Substitutions in a minibinder against a DUF4232 domain

A lone phenylalanine is the only aromatic residue in the site considered here, a patch of strands and loops on a DUF4232 domain-containing protein from Microbacteriaceae. Nobody has measured binding for these designs: every structure and outcome below is a computed prediction.

Target sequence: MTDADTYAAGANPQLSFTIQNTGAEACTINAGTSQQLYTITSGDETYWVSADCQTDPSDTPALLEPGVVVSSTPFGWDRTRSSPETCAATDRPQVPAAGASYHLNVQVAGITAPDSKQFILQ

Starting binder, 63 residues: MRRVMEFRIRTPDGREFRLEISRKVYYEELDDNGTLFIYDEDGRLVAEISNVDEYTKEEKYVN

The two are predicted to dock like this:
């Protein structure tokens, strides 16, 4: 999820997940950061992957009865391109803006959200 | 408008998660191993979360 559909110059998108047990039986998931993957794309290009520079991932096993909703506290993306080779860099390239369209995909515990979230950077 | 109980759960790495439970929560218990157990008014376990450092709860109304 993102907190807006369009972001002005200098505004950072706030990213989060929400997952609900919609089944009829209890399920167990790992809701920890080790099992969260956020991917930001535009066209065929992947610009940012949350796992590229992740440190100290953790596990949070959770048993959820039907209907229970789990969500994360939102965090901000600084609109930079990521790679595993640039984690210490202070000058990562900013992604294209000026009306460029992006998609956020979120995967939690191996479960991919059914629809990507489209948003625009001005 | 519907009533929910929201738990804010902090893990030892400083991350925070929220659980939104529509059933009436009767009580909850965080044991010494860091496992949070949440029970409804019928005594049924509705959530069990491991690796919990601390938590708070708040009754909320949502649309």
């Amino acid at each position: 999820m993102t907190d807006a559909d369009t972001y002005a110059a200098g505004a950072n998108p706030q990213l989060s997940f929400t997952i609900q047990n919609t089944g009829a039986e209890a399920c167990t998931i790992n809701a920890g950061t080790s099992q969260q993957l956020y991917t930001i794309t535009s066209g065929d290009e992947t610009y940012w992957v949350s796992a590229d520079c992740q440190t100290d991932p953790s596990d949070t096993p959770a048993l959820l009865e039907p209907g229970v909703v789990v969500s994360s506290t939102p965090f901000g993306w600084d609109r930079t391109r990521s790679s595993p080779e640039t984690c210490a860099a202070t000058d990562r390239p900013q992604v294209p803006a000026a009306g460029a369209s992006y998609h956020l995909n979120v995967q939690v515990a191996g479960i991919t959200a059914p629809d990507s979230k489209q948003f625009i950077l001005q | 408008m519907r009533r929910v109980m929201e738990f804010r759960i902090r893990t030892p790495d400083g991350r925070e998660f929220r659980l939104e439970i529509s059933r009436k929560v009767y009580y909850e218990e965080l044991d010494d191993n860091g496992t949070l157990f949440i029970y409804d008014e019928d005594g049924r376990l509705v959530a069990e979360i491991s690796n919990v450092d601390e938590y708070t709860k708040e009754e909320k109304y949502v649309n």

The binder attaches through backbone hydrogen bonds along two strands. In strand 2, Glu16, Arg18 and Glu20 pair with target Thr73, Ser71 and Val69. In strand 5, Val46, Glu48 and Ser50 pair with target Glu65, Leu63 and Pro61. The lone phenylalanine, target Phe17, meets the binder's own Phe17. All substitutions are in the binder, and each variant is compared with the working design, the best so far.

1. Changing Arg18 to Gln and Val46 to Lys is predicted to reduce binding. The original residues pair with target Ser71 and Glu65, and Val46 also rests against Glu65. The variant has no reliable placement on the target. Lysine might seem a natural partner for glutamate, but giving up a strand-favoring valine may cost more. The working design stays.

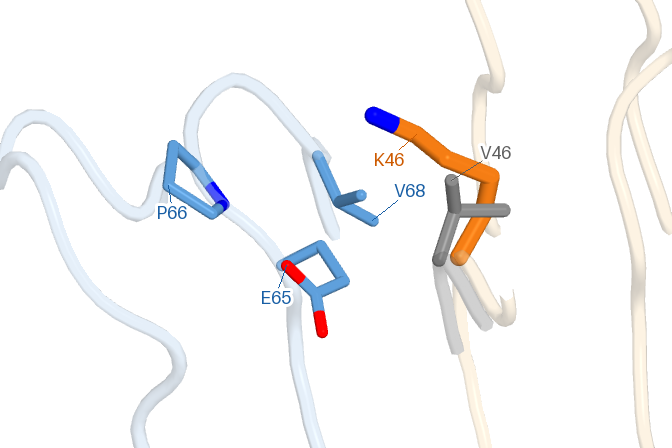
Val46 to Lys beside target Glu65, Pro66 and Val68, with the old side chain gray, the new one orange and target residues blue. Only one of the repeated predictions is pictured each time, with dashes for its possible hydrogen bonds; the text follows the consensus of the predictions, so the two can differ.

2. Against the target, the variant with Pro12 to Lys and Glu20 to Ile is expected to perform worse. Pro12 makes no lasting contact, Glu20 pairs with target Val69, and afterwards the docking is uncertain. Losing proline may loosen its loop, or position 20 may prefer glutamate. Neither substitution is kept.

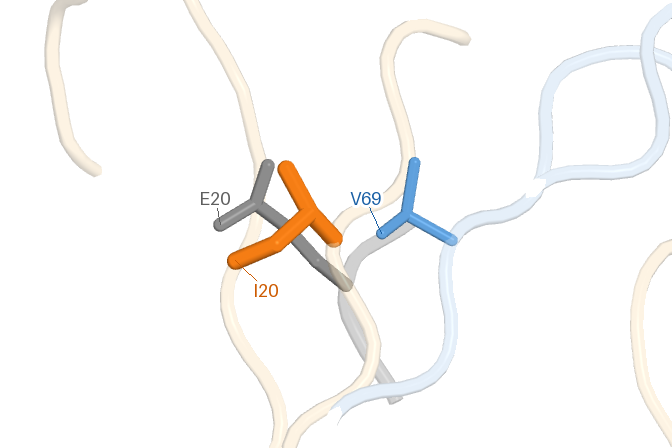
Glu20 to Ile beside target Val69.

3. Leu19 to Ile with Ile49 to Glu likely disfavors complex formation. Leu19 only grazes target Leu64 and Val68 through Val70, while Ile49 sits against target Ala62. No dependable complex emerges, plausibly because a charge is unwelcome at this nonpolar contact. The pair is dropped.

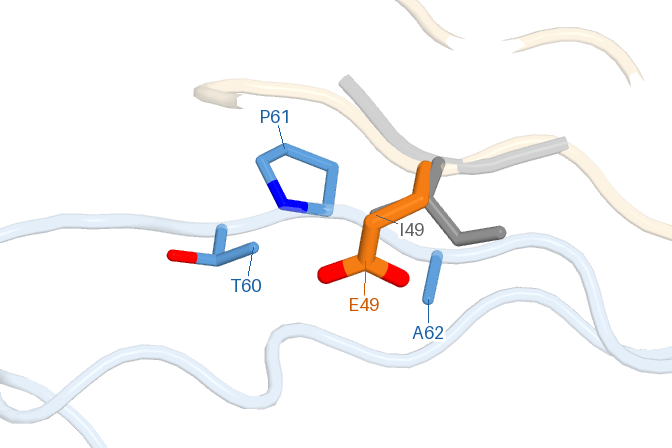
Ile49 to Glu near target Thr60, Pro61 and Ala62.

4. When Glu48 to Phe and Ser50 to Pro are introduced, predicted binding weakens. The original residues pair with and lean on target Leu63 and Pro61, whereas the variant finds no convincing position. Proline is the natural suspect, since it lacks an amide hydrogen and distorts strands. Both are discarded.

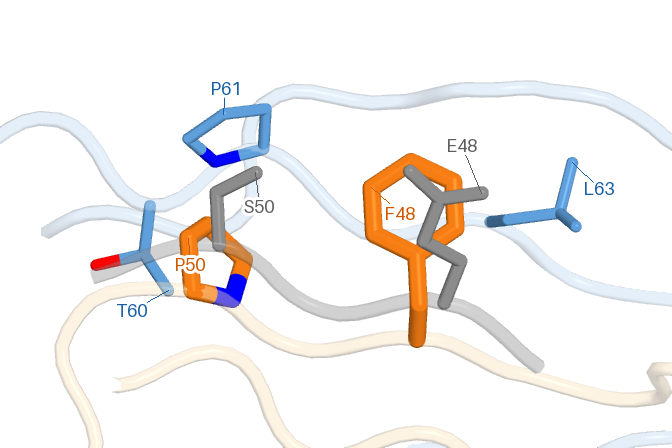
Glu48 to Phe and Ser50 to Pro near target Thr60, Pro61 and Leu63.

5. Changing Arg18 to Lys and Leu19 to Ile does essentially nothing to predicted binding. Lys18 keeps the backbone bond to target Ser71 and Ile19 settles against target Val70, while binder Glu16 loses a hydrogen bond to target Thr73. The working design stays, but the tolerance of Ile19 here points toward Glu49 as the trouble in variant 3.

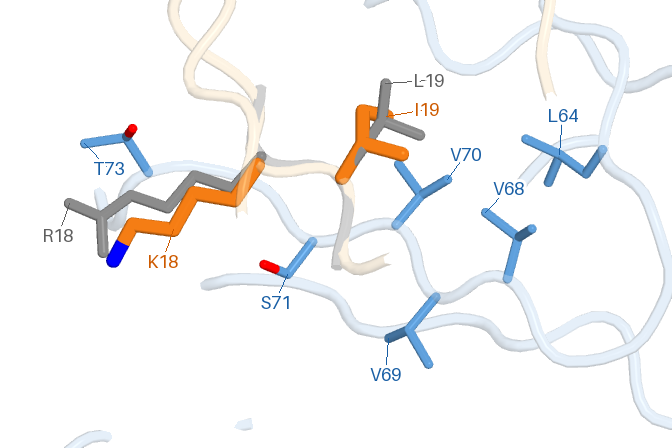
Arg18 to Lys and Leu19 to Ile near target Val70, Ser71 and Thr73.

6. The Ala47 to Arg form is modelled as performing worse. Ala47, in strand 5, just brushes target Leu63, and with arginine the complex is no longer well defined. A long, charged side chain probably fits poorly in this nonpolar spot, so alanine stays.

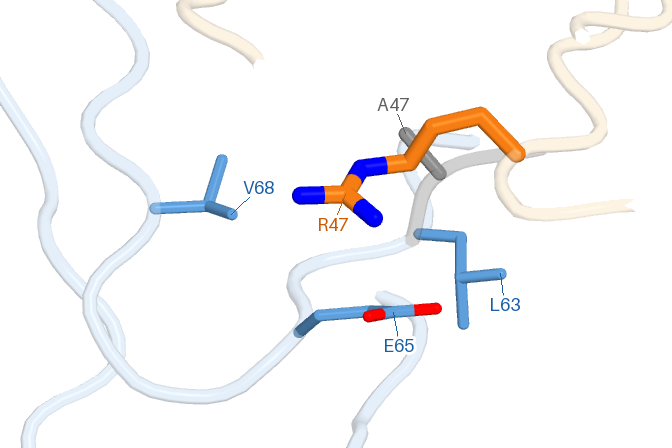
Ala47 to Arg near target Leu63, Glu65 and Val68.

7. Arg18 to Leu with Glu48 to Arg likely favors complex formation. Both positions keep their backbone bonds, to target Ser71 and Leu63, and Arg48 lies against Leu63 as glutamate did. Binder Glu16 loses a hydrogen bond to target Thr73. These contacts do not explain the gain, but the pair enters the working design.

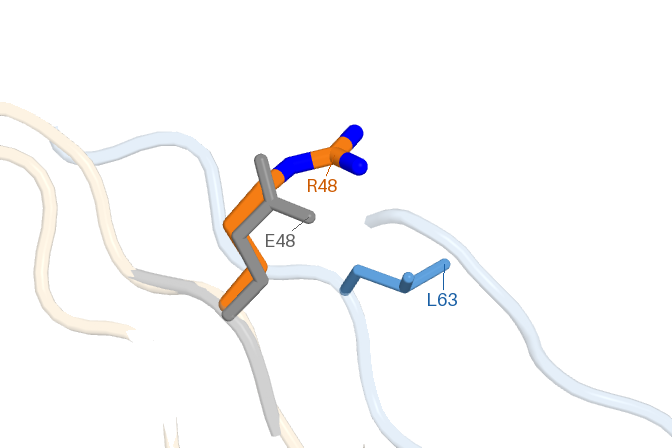
Glu48 to Arg beside target Leu63.

8. When Arg23 to Ile is introduced, predicted binding falls sharply. This loop arginine has no consistent target contact, yet without it the binder cannot be placed reliably. Its charge may complement the acidic target, or it may support the binder's fold; the contacts do not say. Arg23 stays.

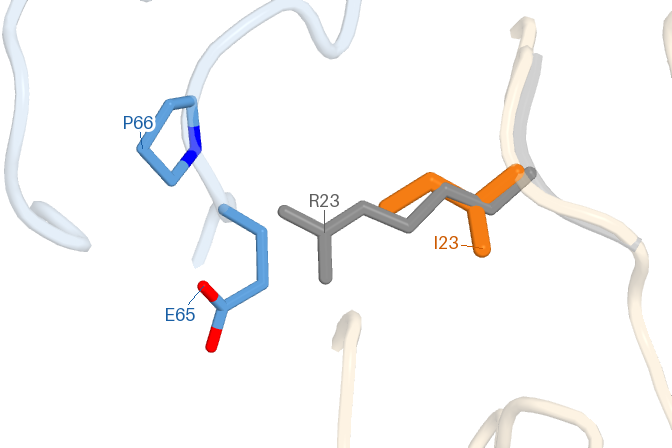
Arg23 to Ile near target Glu65 and Pro66.

9. Changing Arg15 to Glu and Arg48 to Phe is predicted to improve binding. Glu15 rests on target Thr33 as arginine did, and Phe48 adds target Ala62 to its Leu63 contact. Binder Phe17 moves from target Val70 onto target Phe17 and Ala31, binder Ile49 reaches target Thr60, and binder Asp13 loses its hydrogen bond to target Ser58. The rearranged packing may help, and both substitutions are carried forward.

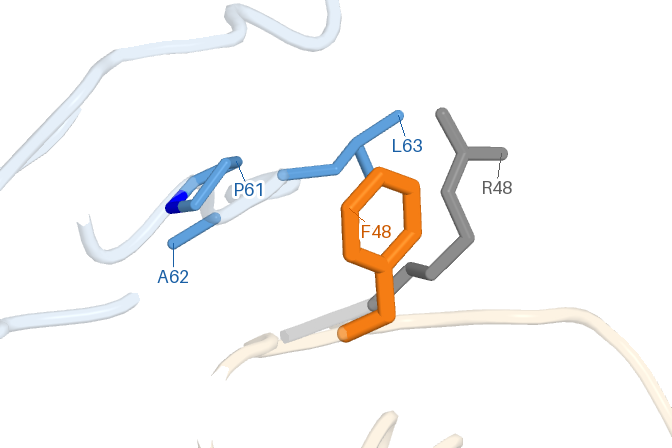
Arg48 to Phe near target Pro61, Ala62 and Leu63.

10. The variant with Glu16 to Tyr and Glu20 to Asp is expected to perform worse. The binder shifts, and the backbone bonds to target Thr73 and Val69 disappear. Tyr16 instead meets target Phe17 and hydrogen-bonds to the backbone of target Ala31, while binder Phe17 loses both partners. Asp20 lies against target Val68, and binder Asp13 takes over from Glu15 at target Thr33. The new contacts apparently cannot replace the strand pairing, and the variant is dropped.

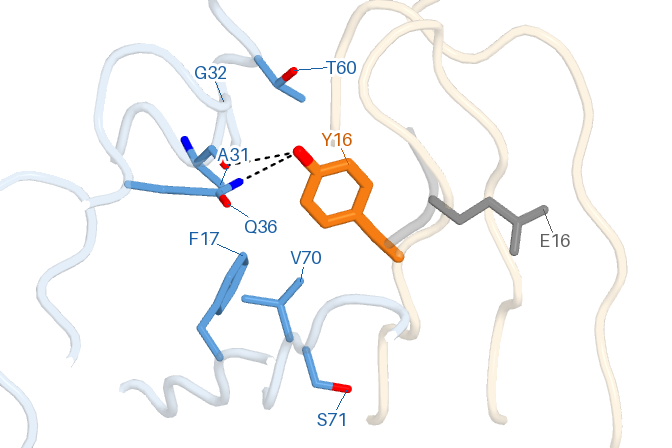
Glu16 to Tyr near target Phe17, Ala31 and Gly32.

11. Glu16 to Leu with Phe48 to Trp likely leaves complex formation unaffected. Leu16 holds target Thr73 as glutamate did, and the larger Trp48 ring reaches target Pro61 as well as Ala62 and Leu63. Covering more surface brings no evident benefit, so the working design stands.

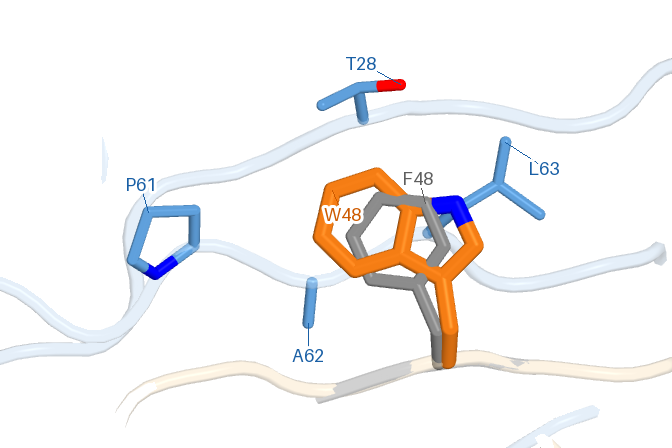
Phe48 to Trp near target Pro61, Ala62 and Leu63.

12. When Leu18 to Phe and Phe48 to Ile are introduced, predicted binding weakens. Both backbone pairings survive, and Phe18 now touches target Thr73, which the Glu16 side chain leaves. Ile48 no longer lies against target Ala62 or Leu63, and binder Ile49 leaves target Thr60. Thinner packing along strand 5 may be the cost. Neither is kept.

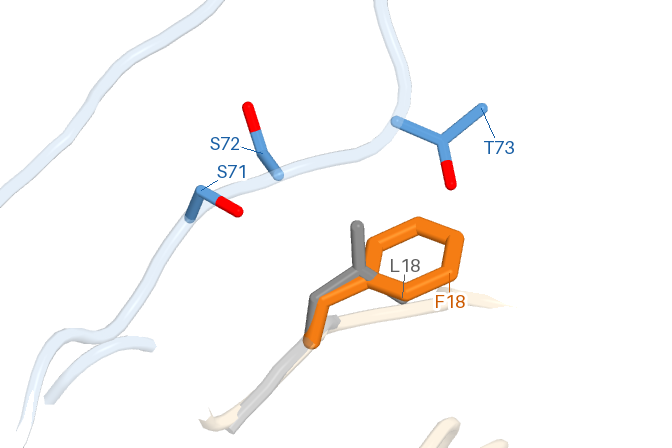
Leu18 to Phe near target Ser71, Ser72 and Thr73.

13. Changing Glu16 to Arg and Ile49 to Phe greatly reduces predicted binding. Glu16 pairs with target Thr73 and Ile49 nestles against target Thr60 and Ala62, but the variant has no trustworthy docking. A ring may crowd the space isoleucine fills, though Arg16 could also contribute. Both are discarded.

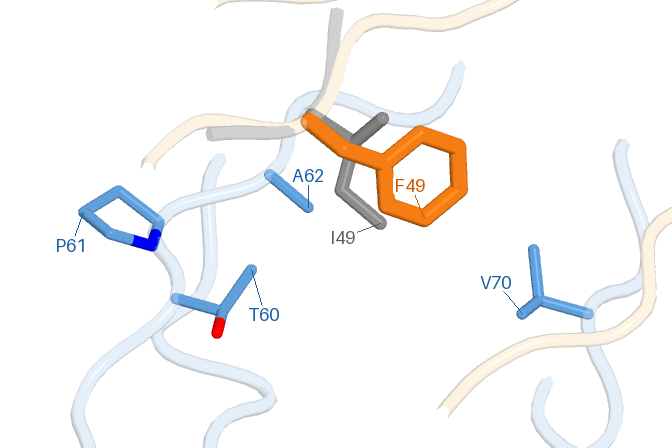
Ile49 to Phe near target Thr60, Ala62 and Val70.

14. The variant with Met1 to Leu and Glu16 to Val is modelled as performing better. Position 1 has no steady target contact either way, and Val16 preserves the backbone bond and packing at target Thr73. With contacts unchanged, one possible explanation is that a compact, branched side chain steadies strand 2. Both join the working design.

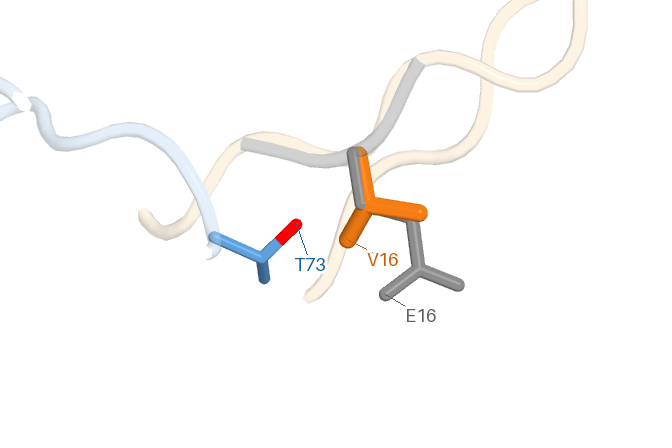
Glu16 to Val beside target Thr73.

15. Phe48 to Arg likely favors complex formation. Arg48 keeps the backbone bond and packing at target Leu63 but gives up target Ala62. Binder Val46 gains contact with target Glu65, while binder Ile49 leaves target Thr60. Arginine may offer a long stem for Leu63 together with a charge suited to an acidic target. It is carried forward, and its advantage hints that Glu15 drove the gain in variant 9, although the background has since changed.

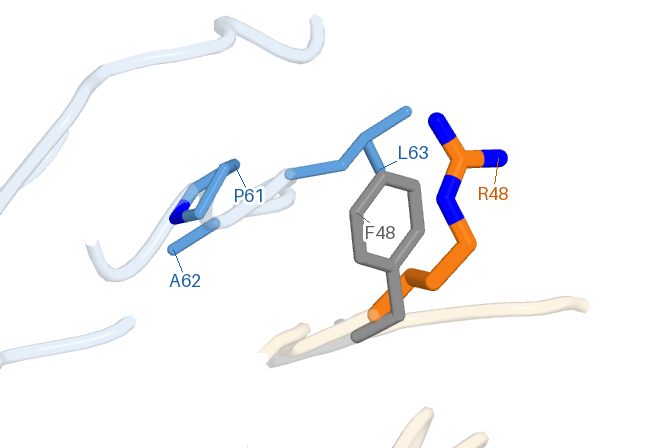
Phe48 to Arg near target Pro61, Ala62 and Leu63.

16. When Thr11 to Leu and Glu20 to Leu are introduced, predicted binding drops steeply. In strand 1, Leu11 presses on target Thr60, which threonine only skims, and Leu20 retains the pairing and packing at target Val69. Binder Val16 adds a backbone hydrogen bond to target Thr73, and binder Phe17 reaches target Ser72. Nothing here accounts for the loss. The pair is dropped.

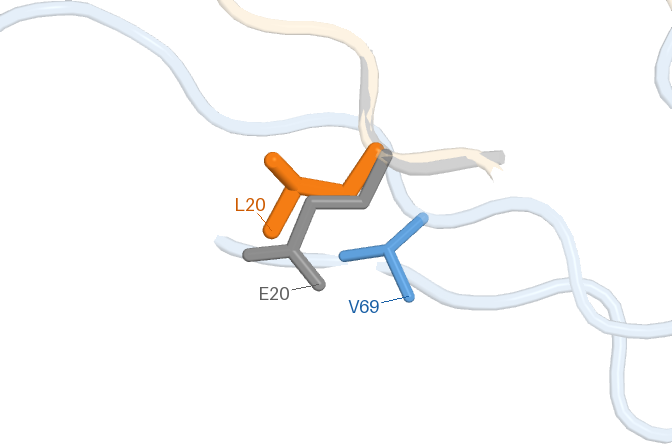
Glu20 to Leu beside target Val69.

17. Changing Glu15 to Asn and Glu20 to Leu greatly reduces predicted binding. The new residues still touch target Thr33 and Val69. However, binder Val16 trades its backbone-to-backbone bond with target Thr73 for a different hydrogen bond. Binder Phe17 leaves target Phe17 and Ala31 for Val70, and binder Leu19 meets target Val68. Strand 2 seems less well seated, and neither substitution is kept.

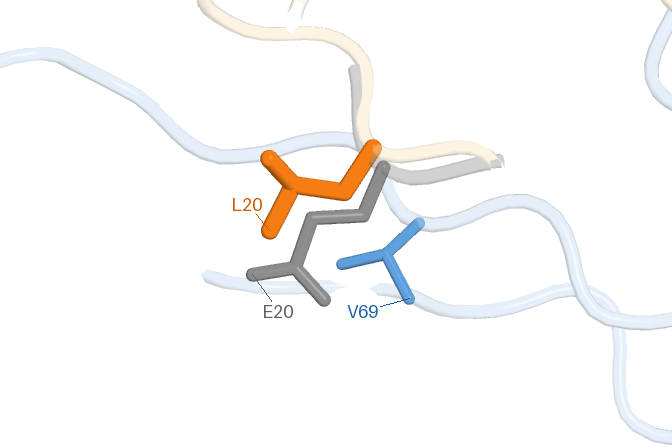
Glu20 to Leu next to target Val69.

18. The variant with Ala47 to Val and Arg48 to Lys is expected to perform on a par with the working design. Val47 reaches target Leu64 and Val68, while Lys48 keeps only the backbone bond to target Leu63. Binder Glu15 exchanges target Thr33 for a hydrogen bond to target Gln36, and binder Ile49 and Asn51 engage target Thr60. Gains and losses may cancel, and the working design stays.

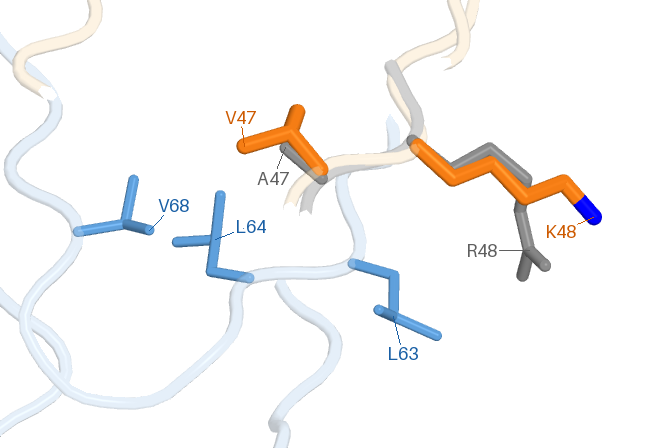
Ala47 to Val and Arg48 to Lys near target Leu63, Leu64 and Val68.

19. Thr11 to Leu is predicted to strongly disfavor complex formation. Leucine again presses on target Thr60, and binder Val16 and Phe17 gain the same contacts as in variant 16. This substitution alone can therefore account for that earlier loss. The contacts give no clear cause, though the larger side chain may strain the fit at the polar target loop. Thr11 stays.

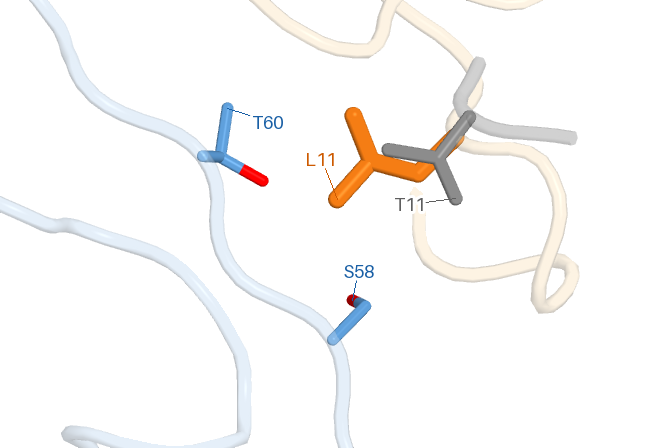
Thr11 to Leu near target Ser58 and Thr60.

The best design is variant 15, predicted to bind far better than the start, with a confidently modelled interface. It carries Met1 to Leu, Arg15 to Glu, Glu16 to Val, Arg18 to Leu and Glu48 to Arg.

Final binder: LRRVMEFRIRTPDGEVFLLEISRKVYYEELDDNGTLFIYDEDGRLVARISNVDEYTKEEKYVN

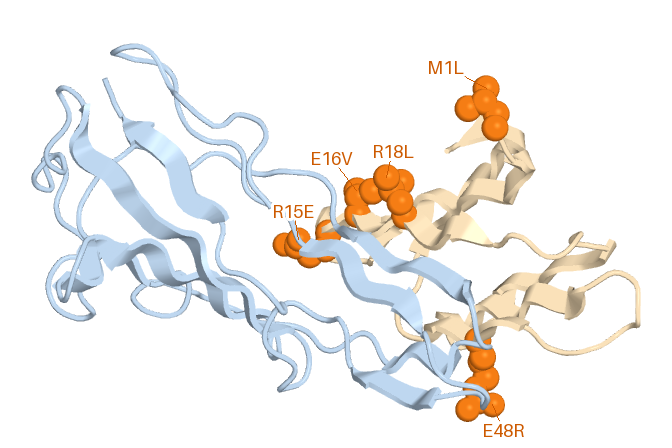
The whole final complex, with the target pale blue, the binder pale orange and side chains that differ from the start as orange spheres.

The predictions favor a binder that preserves both runs of backbone pairing: positions 16, 18 and 20 with target Thr73, Ser71 and Val69, and positions 46, 48 and 50 with target Glu65, Leu63 and Pro61. Nonpolar side chains fill in between, with binder Phe17 on target Phe17, Ala31 and Thr60, and binder Leu19, Ile21 and Ile49 on target Val70, Val68 and Ala62. At the edges, binder Asp13 and Asn51 hydrogen-bond to target Ser58 and Asp59, and binder Arg44 forms a salt bridge with target Glu65.

Within the binder, the predictions favor arginine over phenylalanine at 48, a small side chain at 47, threonine at 11 and arginine at 23. Glutamate at 15 and aliphatic residues at 16 and 18 belong to improved variants, though none is tested alone. The clearest things to avoid are Leu11, Ile23 and Arg47. Paired substitutions also caution against proline at 50, a charge or ring at 49, and replacing Glu20. Extra contact with the target does not by itself improve predicted binding.